Our target is a bacterial protein containing a NUDIX domain. Its site combines an open face of strands with the surrounding helices and loops, offering a mixture of aromatic, aliphatic and charged side chains.

Here is the target sequence: MRHLTTRYHIDTPEDFITANQQTMLTRLATRAIVVRENQILMLYTQRYHDYSLPGGGVDAGEDIEQGLIRELQEETGAQDIRNINAFGLYEEYRPWLRDGHTSVNMLSYCFTCDIDNQLAETQFEAHEINNGMMPVWIDIDEAIEHNLETIANSSKKGLSIERETFLLKLIKQELLSQY

We start from this minibinder, 67 residues in three helices: MSPEEEARIQAAKIDLIEALLREVLRRAASGEISPEEGEELKRQVMELARRIGANYTEESYVHLVLR

Predicted structure:
């Protein structure tokens, strides 16, 4: 899968990575890109005012494609997931401070795929429900503009909104503005 | 206290806990504190969350770091 970028959320990445290599967690994740005309299937999270691609961490013993299918089904109710194609790898480094790991190298494997027209019920975890997460079809320009507004104005923004907005801009450029 | 008021207070408690955790993470990322110091401060903030009645768990922390 092509490498899209590497994002460091660490002030001195050369020194930090060298000093913390022995205590670095590696986390594999998947991101689903489902486009339909000018719309894209996203998750809106009310607490954080952002749009994110469906996806999440790959479980132990689970391959990347099975993780993609599972997360997409759970978070959106997507059915008949097919035509799974590699889009690109988004790499990032973050502080972690948990279970003896000082940092995490997070590898987001992004795929395009197709789904059935009808969505089934979602299977959200408690924290997702509490945060007001819901699947939505949205115009990609509206999702990008909303995320940029949140980046500029919200004190609650995390680090992932930068990834999601980068990916949305690239998806628009490669998949939606080139017919 | 109404359920709406209780929810607002809970959200404020969580906002406080997350602001403190973000500062710990920032100082660790900059090298201002050691990894051991960072884990200890994180542990202390998680204890504060319990003491003030914020519904904030280790799973909440994982989602903060991944957010």
């Amino acid at each position: 899968m092509r490498h899209l970028t590497t994002r460091y959320h660490i002030d001195t990445p050369e020194d930090f990575i060298t000093a913390n290599q022995q205590t670095m967690l590696t986390r594999l994740a998947t991101r689903a890109i489902v486009v339909r005309e000018n719309q894209i299937l996203m998750l809106y999270t009310q607490r954080y005012h952002d749009y994110s691609l469906p996806g999440g961490g790959v479980d132990a013993g689970e391959d990347i494609e099975q993780g993609l299918i599972r997360e997409l089904q759970e978070e959106t109710g997507a059915q008949d997931i097919r035509n799974i194609n590699a889009f690109g790898l988004y790499e990032e480094y973050r502080p972690w401070l948990r279970d003896g790991h000082t940092s995490v190298n997070m590898l987001s494997y992004c795929f395009t795929c197709d789904i059935d027209n009808q969505l089934a019920e979602t299977q959200f975890e408690a924290h997702e429900i509490n945060n007001g997460m819901m699947p939505v079809w949205i115009d990609i320009d509206e999702a990008i503009e909303h995320n940029l507004e949140t980046i500029a104005n919200s004190s609650k923004k995390g680090l992932s909104i930068e990834r999601e907005t980068f990916l949305l801009k690239l998806i628009k450029q490669e998949l939606l503005s080139q017919y | 206290m109404s359920p709406e008021e209780e929810a607002r207070i809970q959200a404020a408690k969580i906002d406080l806990i997350e602001a403190l955790l973000r500062e710990v993470l920032r100082r660790a990322a900059s090298g201002e504190i050691s990894p051991e110091e960072g884990e200890e401060l994180k542990r202390q903030v998680m204890e504060l969350a319990r003491r003030i009645g914020a519904n904030y768990t280790e799973e909440s922390y994982v989602h903060l770091v991944l957010r």

Every structure and effect we discuss comes from computation, and none from experiment. Each design is built on the best one so far, which we call the parent, and is compared with it.

We begin in the binder's third helix with H63→D. The histidine lies against the target's H127 and hydrogen bonds to it. Predicted binding is essentially unchanged. Aspartate makes both kinds of contact too, which suggests that they do not require a ring. We keep the starting design.

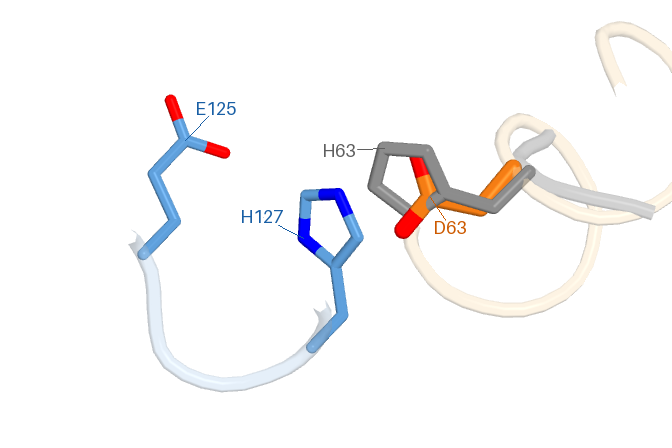
H63→D beside target E125 and H127, with the old side chain in gray, the new one in orange and target residues in blue. Only one of the repeated predictions is pictured each time, with dashes for its possible hydrogen bonds; the text goes by what most predictions agree on, which may be fewer bonds.

Further along that helix comes L66→I. This leucine nestles against target R27, W96 and M106, while its backbone hydrogen bonds to R94 and S160. The mutation leaves predicted binding about where it was. Isoleucine preserves all these contacts, so either branching pattern seems to fit, and the parent stays.

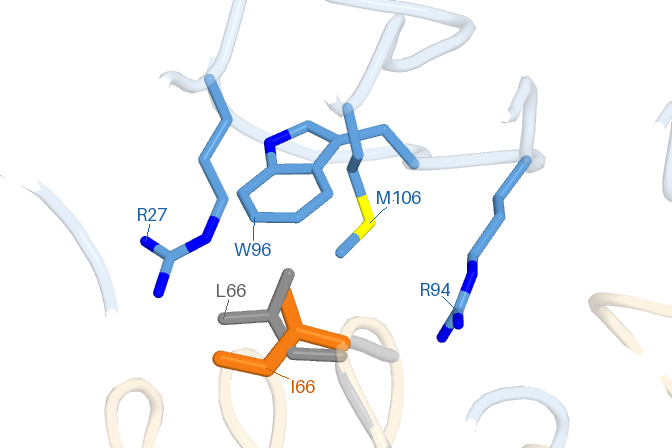
L66→I among target R27, R94, W96 and M106.

Now take Y61→V, also in the third helix. The tyrosine rests on target R98 and hydrogen bonds to the backbone of target W96. Predicted binding is reduced. Valine makes no lasting contact, and the salt bridge from binder E58 to target R98 disappears too. It is probably too short to reach this target loop, and we keep tyrosine.

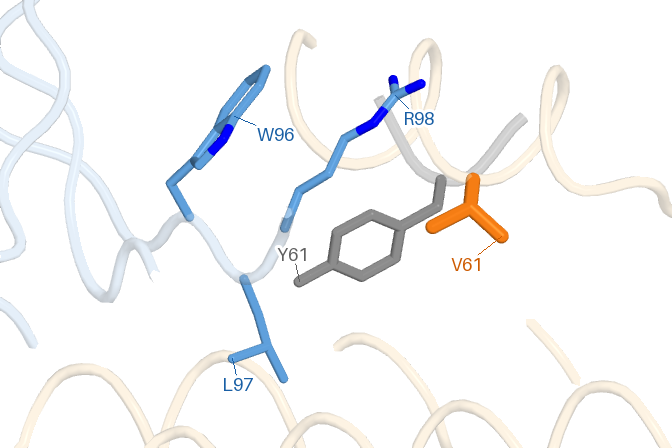
Y61→V beside target W96, L97 and R98.

With N55→D we move to the binder loop before the third helix, where asparagine has no consistent target partner. Predicted binding is improved, and this becomes the parent. Aspartate only grazes target N130. Elsewhere, binder I14 gains contact with target R47 and binder E18 with target Y48, while some third-helix contacts are lost. The binder may settle differently, but the local contacts do not explain the gain.

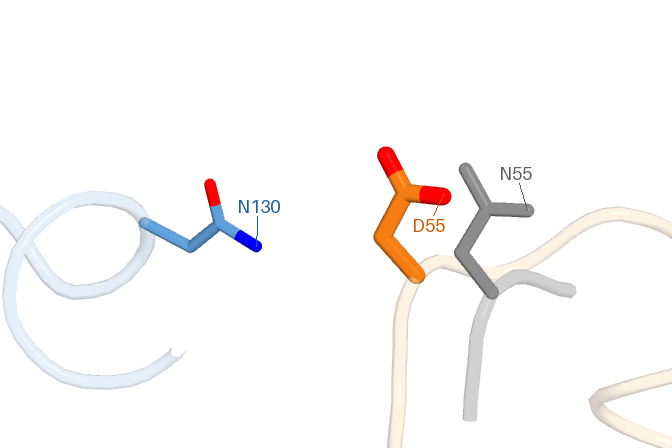
N55→D near target N130.

In the second helix we try K42→R. The lysine sits close to target R98, positive charge beside positive charge. The mutation is predicted to stabilize the complex, so we carry it forward. Arginine still faces that like charge, but it also packs against target L97 and R98 and hydrogen bonds to the L97 backbone. Its longer reach and flat guanidinium group probably make this possible.

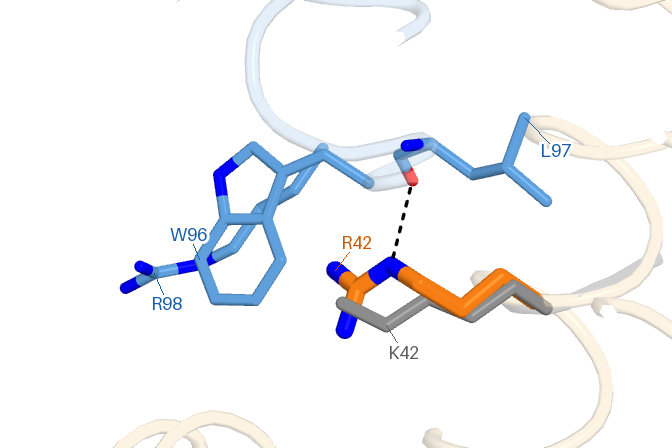
K42→R beside target W96, L97 and R98.

Back in the third helix, L64→F replaces a leucine that touches target Y48 and L159. We see no real change in predicted binding, and leucine stays. Phenylalanine meets the same partners, so its extra bulk apparently finds nothing more to hold.

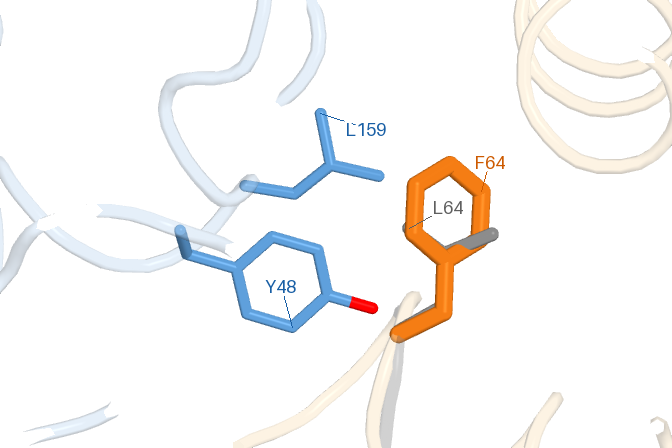
L64→F with target Y48 and L159.

The next design, I14→L + R26→K, alters the first helix. The isoleucine leans on target R47, while the arginine has no regular contact with the target. Predicted binding is about the same, so neither mutation is kept. Leucine retains the packing and adds a hydrogen bond from its backbone to R47, and lysine remains unengaged. Binder D55 loses a hydrogen bond to target N130, so small gains and losses may cancel.

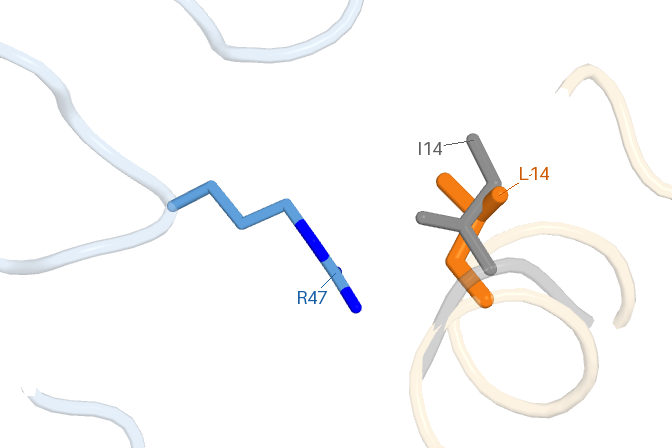
I14→L next to target R47.

Now consider A28→H + E39→L, in the first and second helices. The alanine touches target L97. The glutamate lies along target L97 and R98 and hydrogen bonds to the backbone of D99 and G100. Together the mutations are predicted to stabilize the complex, and both join D55 and R42 in the parent.

Histidine reaches target F16, P95, L97 and T102, and hydrogen bonds to the T102 backbone. Leucine gives up glutamate's hydrogen bonds but covers target L97, R98, G100 and T102. Fuller packing around this loop is the likely benefit, though we cannot divide the credit.

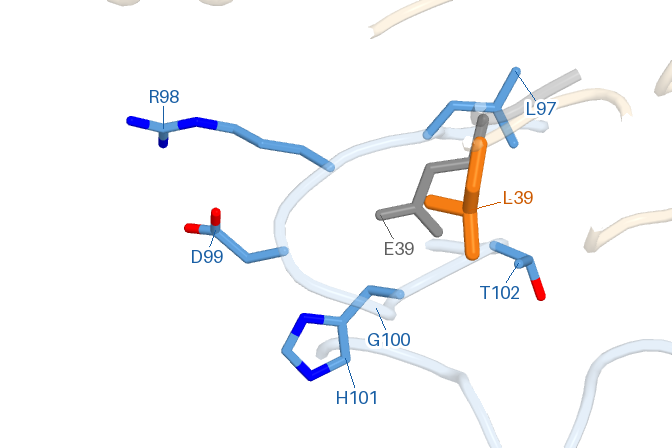
E39→L against the target loop from L97 to T102.

Y61→I + L64→G takes us back to the third helix. In this parent, the tyrosine spans target W96, L97 and R98 and hydrogen bonds to the L97 backbone. The leucine touches target Y48 and shares a backbone hydrogen bond with L159. Predicted binding is sharply reduced, and the pair is dropped. Isoleucine has no hold on the loop, and glycine scarcely reaches Y48. Lost packing at both positions could contribute, as could glycine's tendency to loosen a helix.

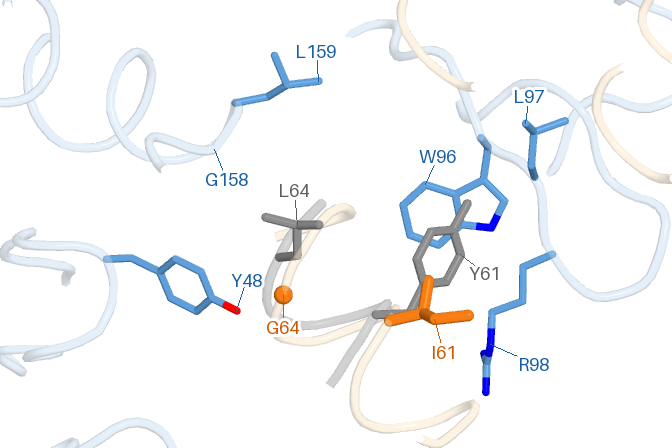
Y61→I + L64→G with target Y48, W96, L97, R98 and L159.

What about H28→F + A29→Y? The histidine sits among target F16, P95, L97 and T102, bonded to the T102 backbone, and the neighboring alanine touches P95. This design is predicted to destabilize the complex, so the parent stands. Phenylalanine keeps the packing partners but cannot make that hydrogen bond. Tyrosine touches target H9 and P95 and bonds to the H9 backbone. The missing bond to T102, or crowding from adjacent large rings, may outweigh those additions.

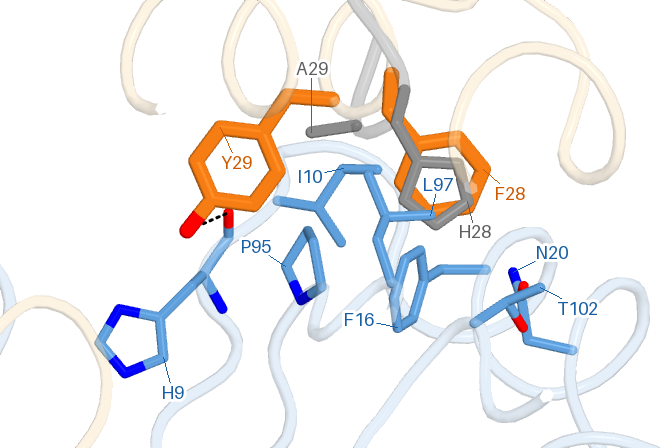
H28→F + A29→Y among target H9, F16, P95, L97 and T102.

In H28→F + Y61→Q, the same histidine, with its bond to target T102, is replaced along with the tyrosine lying across target W96, L97 and R98. The result is a large reduction in predicted binding, and we keep neither mutation. Phenylalanine again packs without the hydrogen bond, while glutamine touches only W96. The binder probably loses grip on both parts of the loop at once.

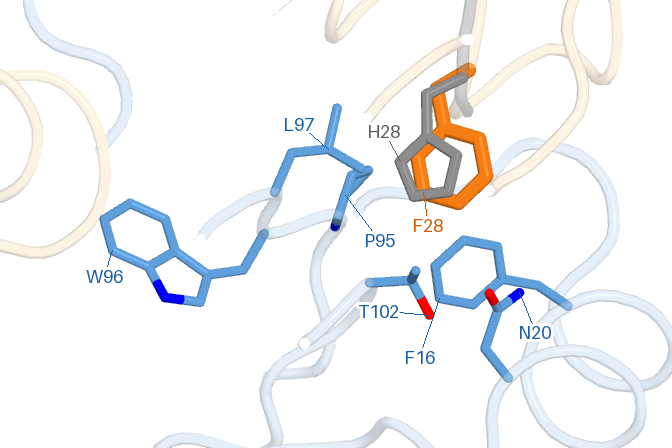
H28→F with target F16, P95, W96, L97 and T102.

I14→V shortens the first-helix side chain that rests on target R47. Predicted binding is effectively unchanged. Valine still reaches R47, suggesting that several aliphatic side chains can supply this contact. The parent keeps its isoleucine.

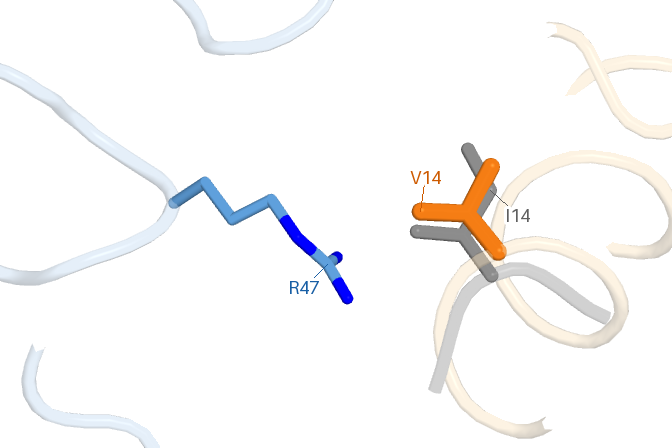
I14→V next to target R47.

E18→L + H63→T involves the first and third helices. The glutamate forms a salt bridge with target R47, and both packs against and hydrogen bonds to Y48. The histidine now touches target Y48, H127 and N131, with a hydrogen bond to N131. The pair is predicted to destabilize the complex severely and is set aside.

Leucine only brushes R47 and Y48, while threonine holds just H127, through packing and a hydrogen bond. Since position 63 tolerated aspartate earlier, suspicion falls on the loss of glutamate's polar contacts, although no design isolates it.

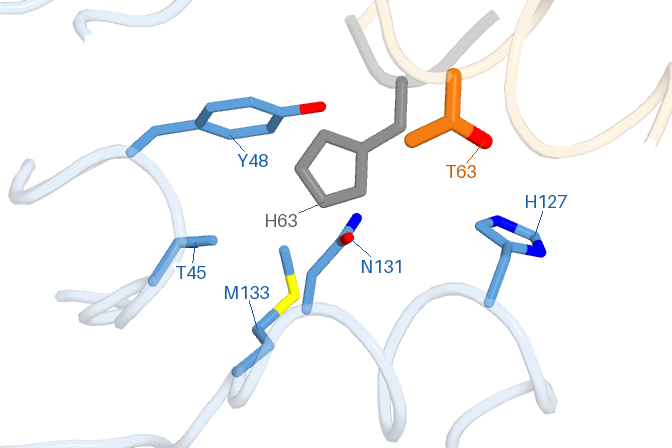
H63→T among target T45, Y48, H127, N131 and M133.

H63→N changes only that histidine, with its contacts to target Y48, H127 and N131. Predicted binding holds steady, and the parent is retained. Asparagine touches H127 alone, so the contacts to Y48 and N131 from this position appear dispensable.

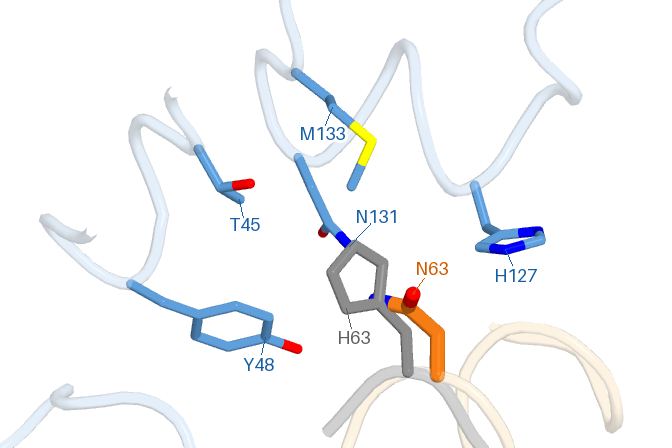
H63→N among target T45, Y48, H127, N131 and M133.

We return to the first helix for R22→E + A29→F. The arginine hydrogen bonds to the backbone of target K156 and K157, and the alanine touches target P95. Here predicted binding is reduced, and we discard both. Glutamate loses those bonds and merely skims target L159, while phenylalanine contacts target I10, F16 and P95. An acid may be poorly suited to facing backbone carbonyls, or the ring may be too bulky; this design cannot tell us which.

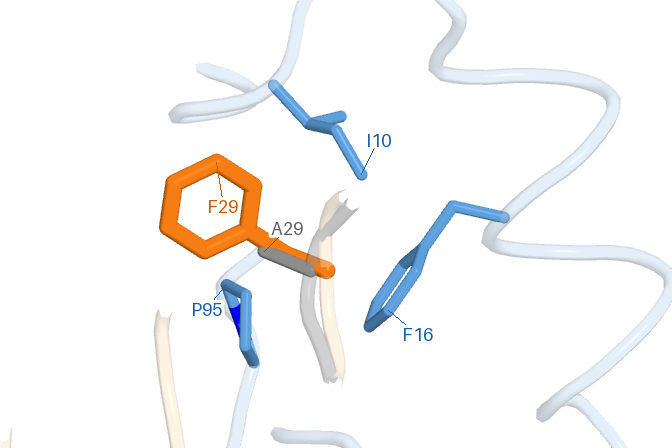
A29→F beside target I10, F16 and P95.

L25→F + R42→L changes the first and second helices. The leucine lies on target P95, W96 and L97, and the arginine packs against L97 and R98 while bonding to the L97 backbone. The combination is predicted to destabilize the complex and is not kept. Phenylalanine has the same partners as before, but the new leucine at 42 retains only packing with L97. Losing arginine's other contacts is a plausible cause, though the larger ring may also cost something.

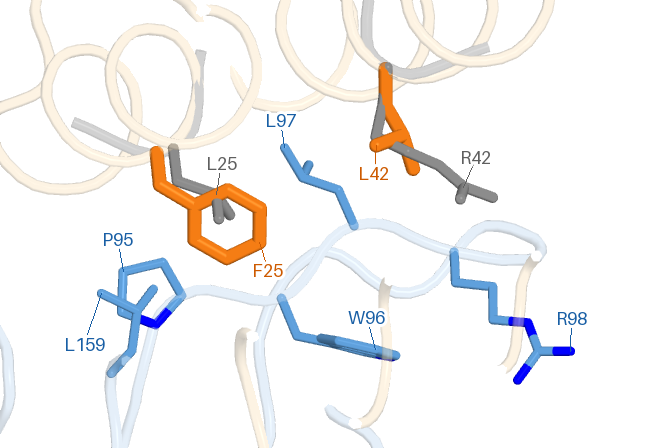
L25→F + R42→L with target P95, W96, L97, R98 and L159.

R22→S puts a small polar residue in place of the arginine bonded to the backbone of target K156 and K157. Predicted binding is practically unchanged, and the parent stays. Serine has no persistent target contact, so those bonds seem to add little. The earlier loss with R22→E + A29→F therefore probably reflects what was introduced more than the removal of arginine.

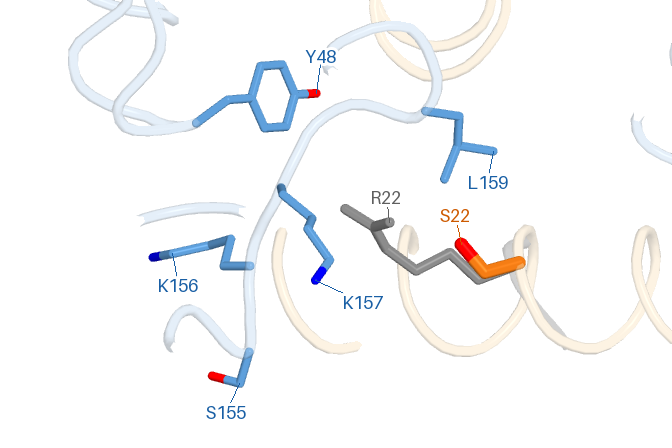
R22→S near target Y48, S155, K156, K157 and L159.

We also revisit L64→F in the current parent, where leucine touches target Y48 and shares a backbone hydrogen bond with L159. Again there is no appreciable change in predicted binding, and leucine remains. Phenylalanine packs against both residues without that hydrogen bond, perhaps an even trade.

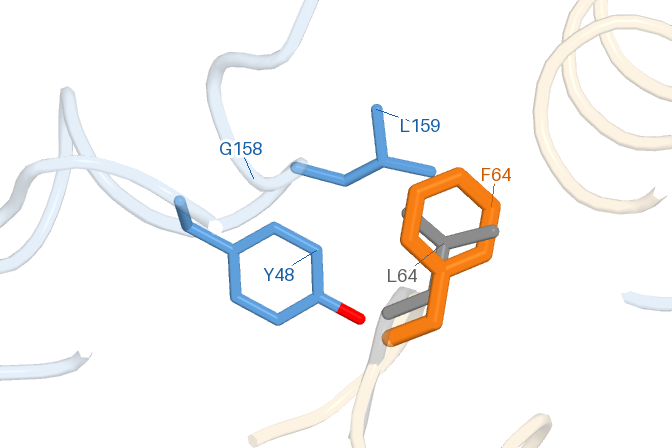
L64→F with target Y48, G158 and L159.

The best design overall carries A28→H + E39→L + K42→R + N55→D. Its predicted binding is greatly improved over the start, and its interface is modelled with confidence.

Here is its sequence: MSPEEEARIQAAKIDLIEALLREVLRRHASGEISPEEGLELRRQVMELARRIGADYTEESYVHLVLR

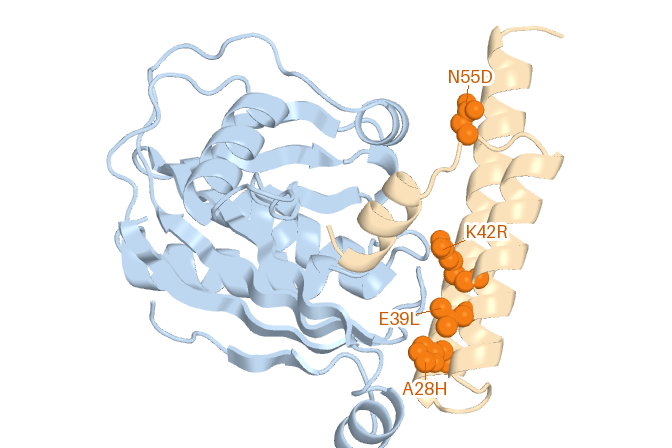
The whole final complex, with the target in pale blue, the binder in pale orange and side chains that differ from the start as orange spheres.

So what does this target want? Above all, the predictions favor a binder that surrounds the target stretch from P95 to T102, combining packing with hydrogen bonds to its backbone. On the binder, that means tyrosine at 61, arginine at 42, and histidine at 28 paired with leucine at 39, supported by leucine at 25. They also favor aspartate at 55, for unclear reasons, and probably glutamate at 18, facing target R47 and Y48.

There is more freedom elsewhere on the binder. Positions 14 and 66 accept similar aliphatic residues, 64 takes leucine or phenylalanine, 63 takes aspartate or asparagine, and 22 takes serine, all without a clear predicted gain. The predictions argue most consistently against smaller, nonaromatic residues at 61. With less certainty, because these came in pairs, they also disfavor glycine at 64, leucine at 18 or 42, glutamate at 22, phenylalanine at 25 or 28, and large aromatic rings at 29.